The target was the restriction alleviation protein Lar from Mucilaginibacter.

Target sequence: MAEPIQIQPNIHCEPCKECGARPVIAQNRKGFMVTCPTSKKHYATAPGLVNIDEWNRFNKKSPLLTSNPYNSKAS

Starting binder sequence: SEKEIEREERRMAKLLVEALVILLKLIVKNNADKPAEEIVKGIRAQADPFINPAKQYKSPKVREEAIRAIREEADKMADEVIAAANQ

Co-folded model of the target and the binder:
């Protein structure tokens, strides 16, 4: 039985925005996804070449402010 | 057919090896300030989980070639790191 490919700790990966899990690499017929091991409903990169940068861009938290006016109300 | 399976598995194996190389380059880039021994350990540790998917290919020739390529890429990257440290 094939398991997802673990990503060594010395590669920087943002935690999953939904649950905080470290991403894993999954393969299908279309290629590879950097994906959340917790749920298939959480973000995964588009199938293809491994793209850690895309995963990190989506899951990176805003460092200082939530500057979107709608989101400031949700505080 | 067996030819169609082999063709598809060769395509997937190329992607698997390319995925490994991408991760190995990230290990070297992200740890350039670390001792070579630590970088090499990370390279070898990252290659290990790539062996399992390669073992799942149904074509024996593709399986053997993929496993060999995974090991060769990890060894090549490790050797390059060691050589750079000995400069």
């Amino acid at each position: 039985m094939a398991e997802p490919i673990q990503i060594q700790p010395n590669i920087h990966c943002e935690p999953c925005k939904e649950c905080g899990a470290r991403p894993v690499i999954a393969q299908n017929r279309k290629g590879f996804m950097v994906t959340c091991p917790t749920s298939k409903k959480h973000y995964a990169t588009a199938p293809g070449l491994v793209n850690i940068d895309e995963w990190n861009r989506f899951n990176k938290k805003s460092p200082l402010l939530t500057s979107n006016p709608y989101n400031s109300k949700a505080s | 057919s067996e030819k169609e399976i082999e063709r598809e598995e060769r395509r997937m194996a190329k992607l698997l090896v390319e995925a490994l190389v991408i991760l190995l380059k990230l290990i070297v880039k992200n740890n350039a300030d670390k001792p070579a021994e630590e970088i090499v350990k990370g390279i070898r540790a990252q290659a290990d989980p790539f062996i399992n998917p390669a073992k799942q290919y149904k074509s024996p020739k593709v399986r053997e070639e993929a496993i060999r390529a995974i090991r060769e890429e990890a060894d090549k990257m490790a050797d390059e790191v060691i050589a750079a440290a000995n400069q």

Every structure and every change in binding described here was computed rather than measured.

## Variant 1: position 22

The binder replacement Ile22→Ala was inferior by the score and was discarded. Isoleucine had lightly touched the target's Leu49 and Val50, whereas alanine made no lasting contact, and binder Leu26 lost its packing against target Ile11. A methyl group was probably too short to cover this hydrophobic patch.

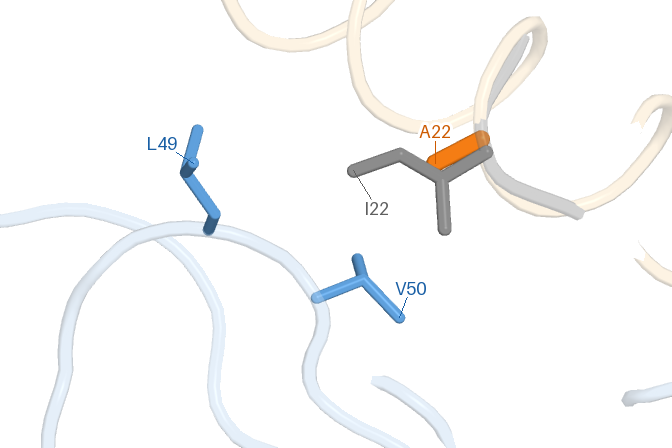
Ile22→Ala beside target Leu49 and Val50, with the old side chain gray, the new one orange and target residues blue. These views use one predicted model apiece and draw its polar contacts as dashes; only those that persist from model to model count as bonds in the text.

## Variant 2: position 27

Predicted affinity increased with Ile27→Leu, and this variant became the parent sequence, the basis for further replacements. Both isomers packed against target Asn10 and Ile11, but binder Ile22 now packed against target Val50, and binder Asn30 gained a hydrogen bond to the backbone of target His12. Moving the side chain's branch point may have let the first helix settle more closely.

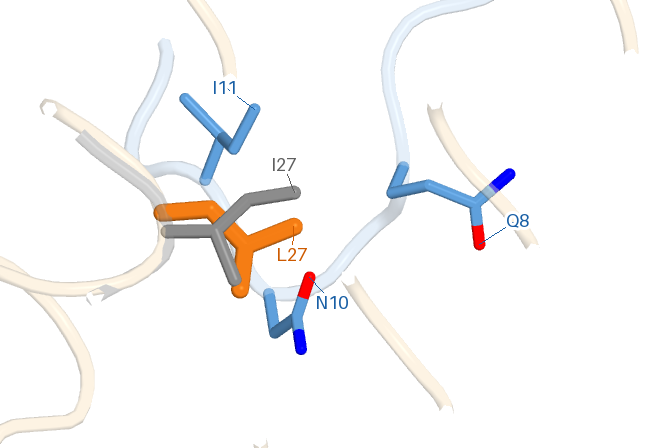
Ile27→Leu with target Gln8, Asn10 and Ile11.

## Variant 3: position 46

Gln46→Tyr, in the second helix, was expected to hurt binding severely and was dropped. Glutamine had hydrogen-bonded to the target backbone at Gln6 and Gln8. Tyrosine reached target Ile7 but kept only the Gln6 bond, and the binder's Ala45 and Pro49 lost packing. An amide, with its separate donor and acceptor, seemed to suit this stretch of backbone better than a bulky ring.

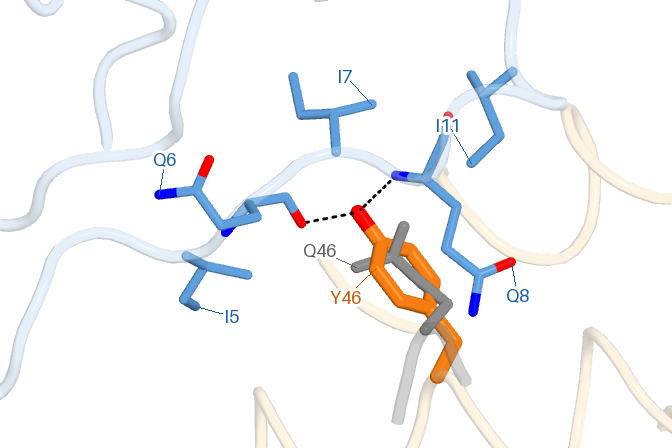
Gln46→Tyr with target Gln6, Ile7 and Gln8.

## Variant 4: positions 27, 30 and 53

Together, Leu27→Ile, Asn30→Asp and Pro53→His left predicted affinity about level, so the parent sequence stood. Positions 27 and 30 kept their contacts. Histidine retained proline's packing against target Ile5 and added hydrogen bonds to the target's Gln27 and Glu3 backbone. A gain there might have offset the return to isoleucine, but the effects could not be separated.

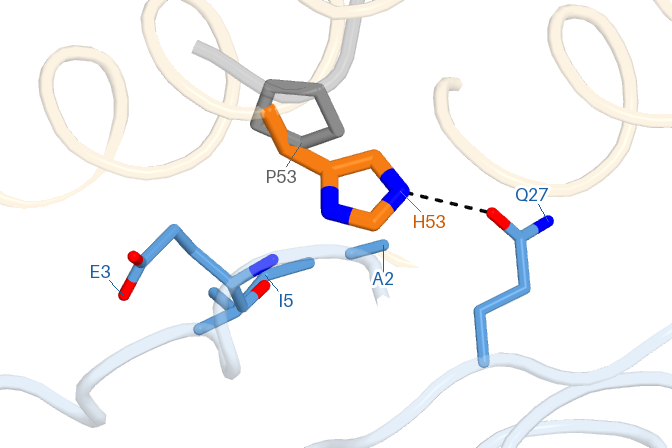
Pro53→His with target Glu3, Ile5 and Gln27.

## Variant 5: positions 16, 22 and 23

The combination of Leu16→Asp, Ile22→Met and Leu23→Ile was far less likely to bind, by the model, and was rejected. In the parent sequence, Leu16 had rested on target Phe32, Ile22 on target Leu49 and Val50, and Leu23 on target Ile11, Ile25 and Ile52. The variant could not be placed reliably, leaving its contacts unknown. Burying aspartate's charge against Phe32 was a plausible cause, though any of the replacements could have contributed.

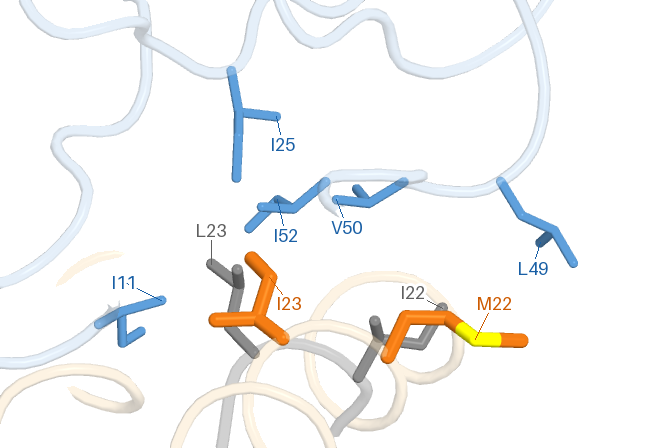
Leu23→Ile and Ile22→Met with target Ile11, Ile25, Leu49, Val50 and Ile52.

## Variant 6: positions 8, 15 and 22

With Glu8→Asp, Leu15→Lys and Ile22→Thr, predicted affinity decreased, and none was kept. The shorter aspartate lost a salt bridge to target Arg29, and binder Arg11 lost its hydrogen bond to that residue's backbone. Lysine and threonine only grazed target Phe32 and Val50, respectively, where their predecessors had packed. Thinner hydrophobic contact along the first helix may have explained the decline.

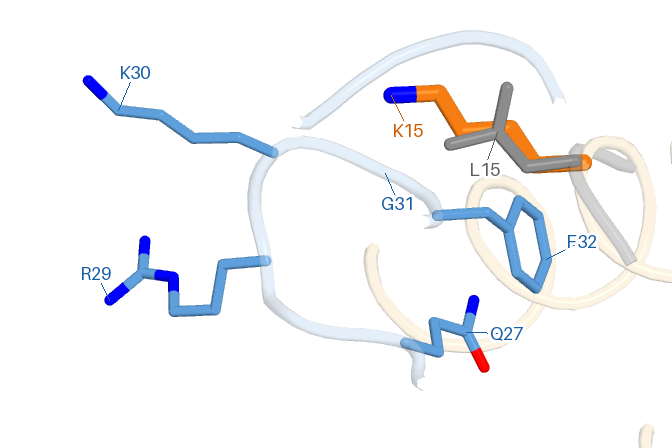
Leu15→Lys with target Arg29, Phe32 and nearby residues.

## Variant 7: position 27

Leu27→Thr made little difference by the score and was not adopted. Threonine merely brushed target Asn10 and Ile11, against which leucine had packed, and the binder's Leu23, Ala45 and Pro49 also lost contacts. The contacts did not explain this tolerance.

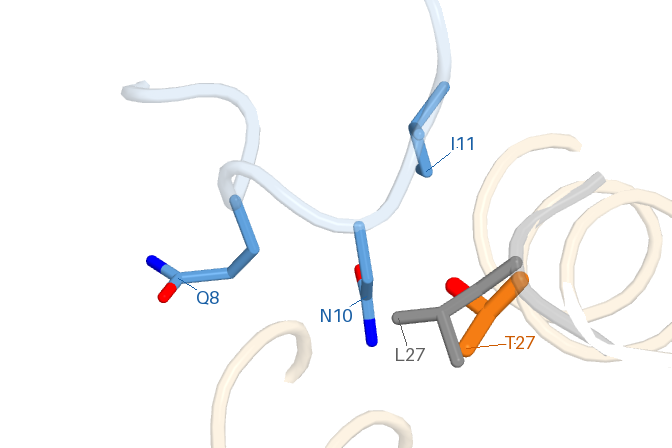
Leu27→Thr with target Gln8, Asn10 and Ile11.

## Variant 8: position 8

Predicted affinity was essentially unchanged by Glu8→Asn, and the parent sequence was retained. The salt bridge to target Arg29 disappeared with nothing in its place. It apparently contributed little, as is common when water competes for both charges.

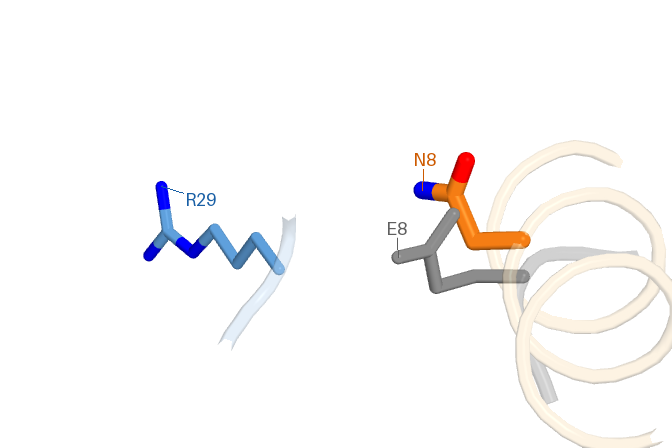
Glu8→Asn with target Arg29.

## Variant 9: position 22

Ile22→Glu was expected to hurt binding and was set aside. Packing against target Leu49 and Val50 dwindled to a light touch on Val50, and binder Leu23 lost contact with target Ile52. Taken with the alanine result, this suggested that the site favored a side chain both sizeable and nonpolar.

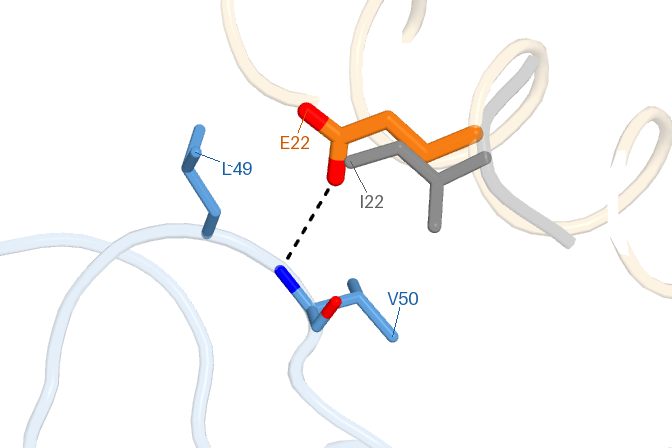
Ile22→Glu with target Leu49 and Val50.

## Variant 10: positions 37, 49 and 53

The variant carrying Glu37→Asp, Pro49→Phe and Pro53→Tyr was superior by the score and became the parent sequence. Position 37 made no stable target contact in either form. Both prolines had touched only target Ile5. Phenylalanine instead lay against target Gln6 and Gln8, while tyrosine spanned target Ala2, Ile5 and Phe32 and hydrogen-bonded to target Gln27.

Contacts also shifted along the first helix, where binder Met12 gained target Gly31 and Phe32, binder Glu18 gained target Leu49, and binder Ile22 lost its packing. Broader coverage by the aromatic rings probably helped, although this variant alone could not apportion the credit.

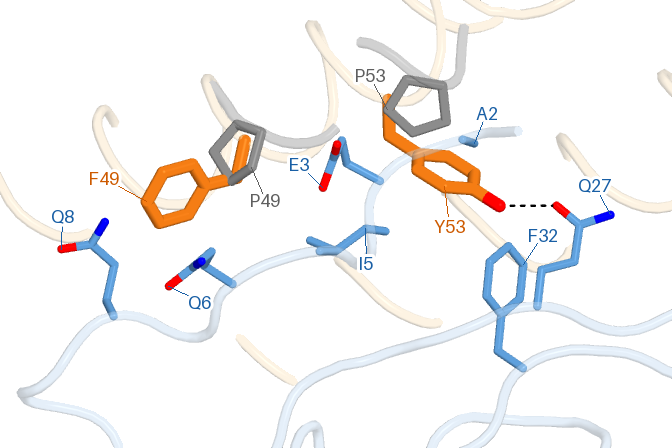
Pro53→Tyr and Pro49→Phe with target Ala2, Ile5, Gln6, Gln8, Gln27 and Phe32.

## Variant 11: position 26

By the model, Leu26→Lys left the design about as likely to bind, and it was not carried forward. Lysine preserved the packing against target Ile52, presumably through its methylene chain, and added a salt bridge to target Asp53. The cost of stripping water from the charges may have cancelled their attraction.

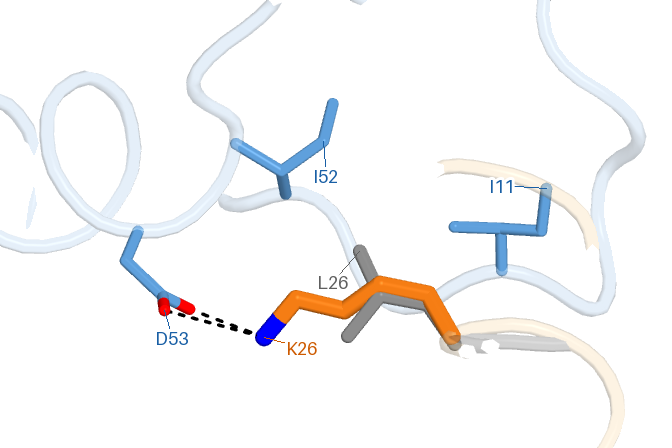
Leu26→Lys with target Ile11, Ile52 and Asp53.

## Variant 12: positions 8, 15 and 45

Glu8→Phe, Leu15→Asp and Ala45→Arg jointly decreased predicted affinity and were discarded. Phenylalanine packed against target Arg29, which glutamate had only skimmed, and positions 15 and 45 still met target Phe32 and Gln8, respectively. However, binder Arg11 lost its bond to the target backbone, and binder Met12 lost target Gly31 and Phe32. A carboxylate beside Phe32 may have been unfavorable, but it was not tested alone.

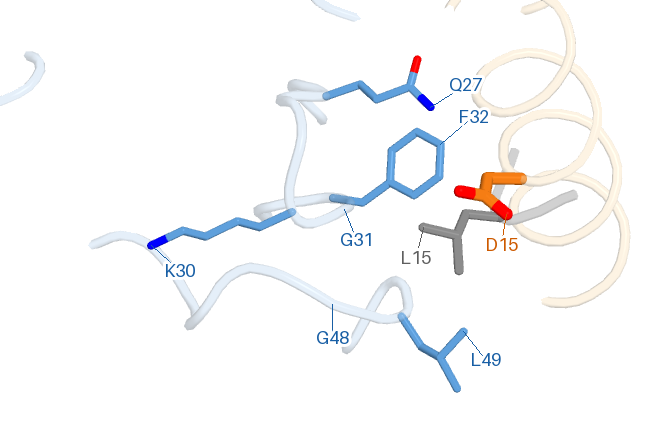
Leu15→Asp with target Gly31, Phe32 and Leu49.

## Variant 13: position 30

The Asn30→Leu variant was inferior by the score, so asparagine stayed. Leucine packed against target Ile11, but its side chain could not reproduce the hydrogen bond to the backbone of target His12. Other contacts along the first helix were both gained and lost. The polar bond seemed to be worth more than added hydrophobic surface.

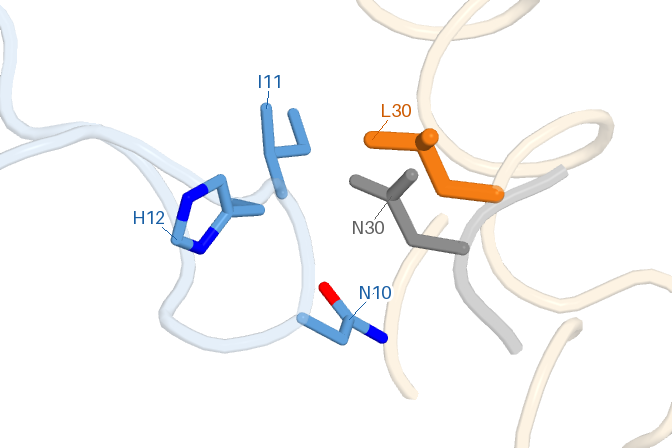
Asn30→Leu with target Asn10, Ile11 and His12.

## Variant 14: position 27

Predicted affinity decreased sharply with Leu27→Arg, which was rejected. Leucine had sat against target Asn10 and Ile11, whereas no trustworthy arrangement of the complex emerged with arginine. Since threonine had been tolerated in an earlier parent sequence, length or charge was a likelier cause than polarity alone.

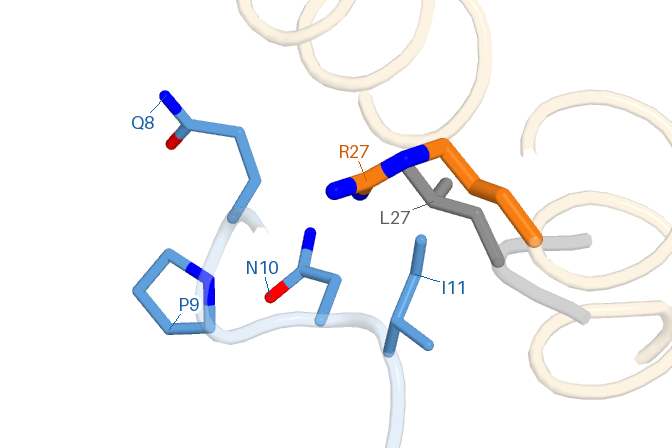
Leu27→Arg with target Gln8, Pro9, Asn10 and Ile11.

## Variant 15: position 18

Glu18→Asp made binding less likely, by the model, and was dropped. Aspartate kept the charge but lost glutamate's contact with target Leu49, and binder Met12 again lost target Gly31 and Phe32. Glutamate's extra methylene probably supplied the reach needed for packing.

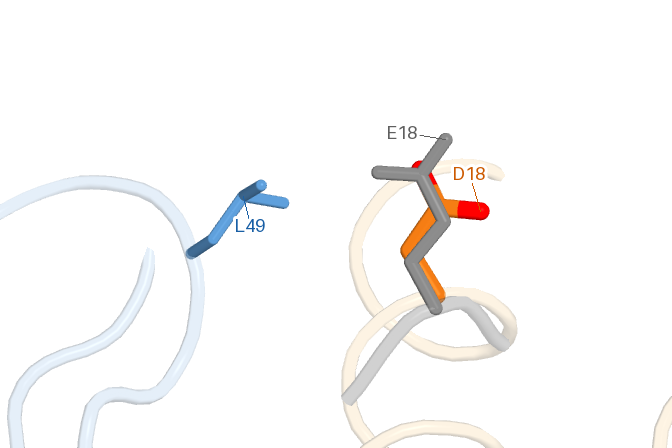
Glu18→Asp with target Leu49.

## Variant 16: position 49

Phe49→Leu was expected to help binding and entered the parent sequence. The ring had contacted target Gln6 and Gln8, while leucine touched only Gln6. The smaller side chain may have fitted more easily, but the contacts did not account for the gain.

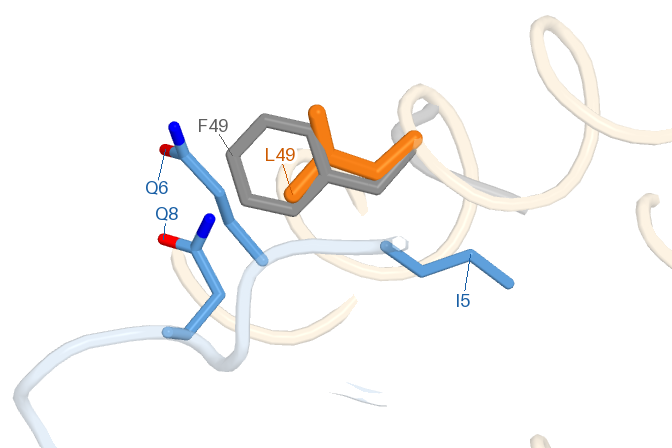
Phe49→Leu with target Ile5, Gln6 and Gln8.

## Variant 17: position 53

The reversion Tyr53→Pro was inferior by the score, and tyrosine was retained. Proline touched only target Ile5, giving up target Ala2 and Phe32 and the hydrogen bond to target Gln27; binder Met12 also lost packing. This single replacement showed that Tyr53 mattered to the prediction in its own right, probably through its ring and hydroxyl, and perhaps because proline strains a helix.

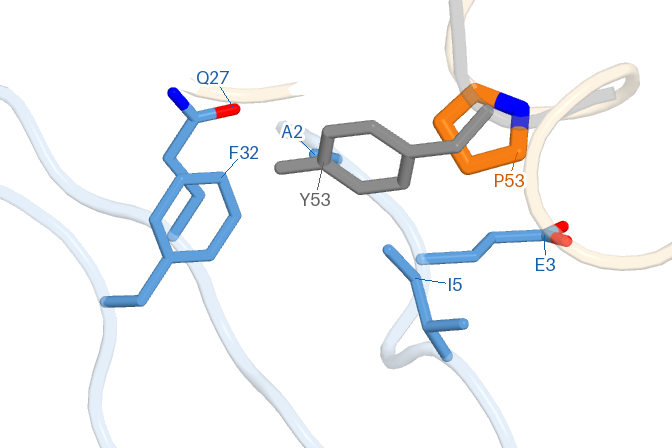
Tyr53→Pro with target Ala2, Ile5, Gln27 and Phe32.

## The resulting binder

The best design was variant 16, which carried Ile27→Leu, Glu37→Asp, Pro49→Leu and Pro53→Tyr relative to the start. It was far superior to the starting binder by the score, and its interface was confidently predicted.

Final binder sequence: SEKEIEREERRMAKLLVEALVILLKLLVKNNADKPADEIVKGIRAQADLFINYAKQYKSPKVREEAIRAIREEADKMADEVIAAANQ

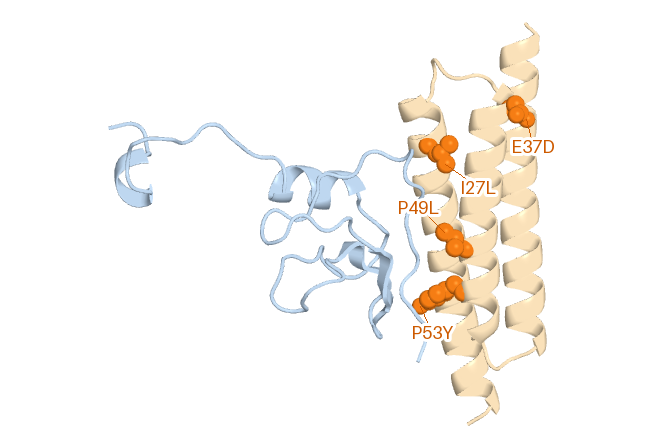
The final complex, with the target pale blue, the binder pale orange and side chains that differ from the start as orange spheres.

## What the predictions favored

The predictions favored a largely nonpolar face on the binder's first helix. Met12, Leu15 and Leu16 covered target Phe32, and Leu23 met target Ile11, Ile25 and Ile52, although none of these was varied alone. Position 18 preferred glutamate's reach to aspartate's, and position 22 preferred isoleucine to alanine or glutamate while it still contacted the target. Position 27 favored leucine and tolerated threonine. On the second helix, leucine surpassed phenylalanine at position 49, and tyrosine at 53 combined broad packing with a hydrogen bond.

Among polar contacts, the model favored amides at binder positions 30 and 46 that bonded to the target backbone, while salt bridges from positions 8 and 26 made little difference. The changes to avoid, by these predictions, were trading those amides for larger, more hydrophobic groups, placing arginine at 27 or proline at 53 and, less certainly, bringing charged side chains against target Phe32.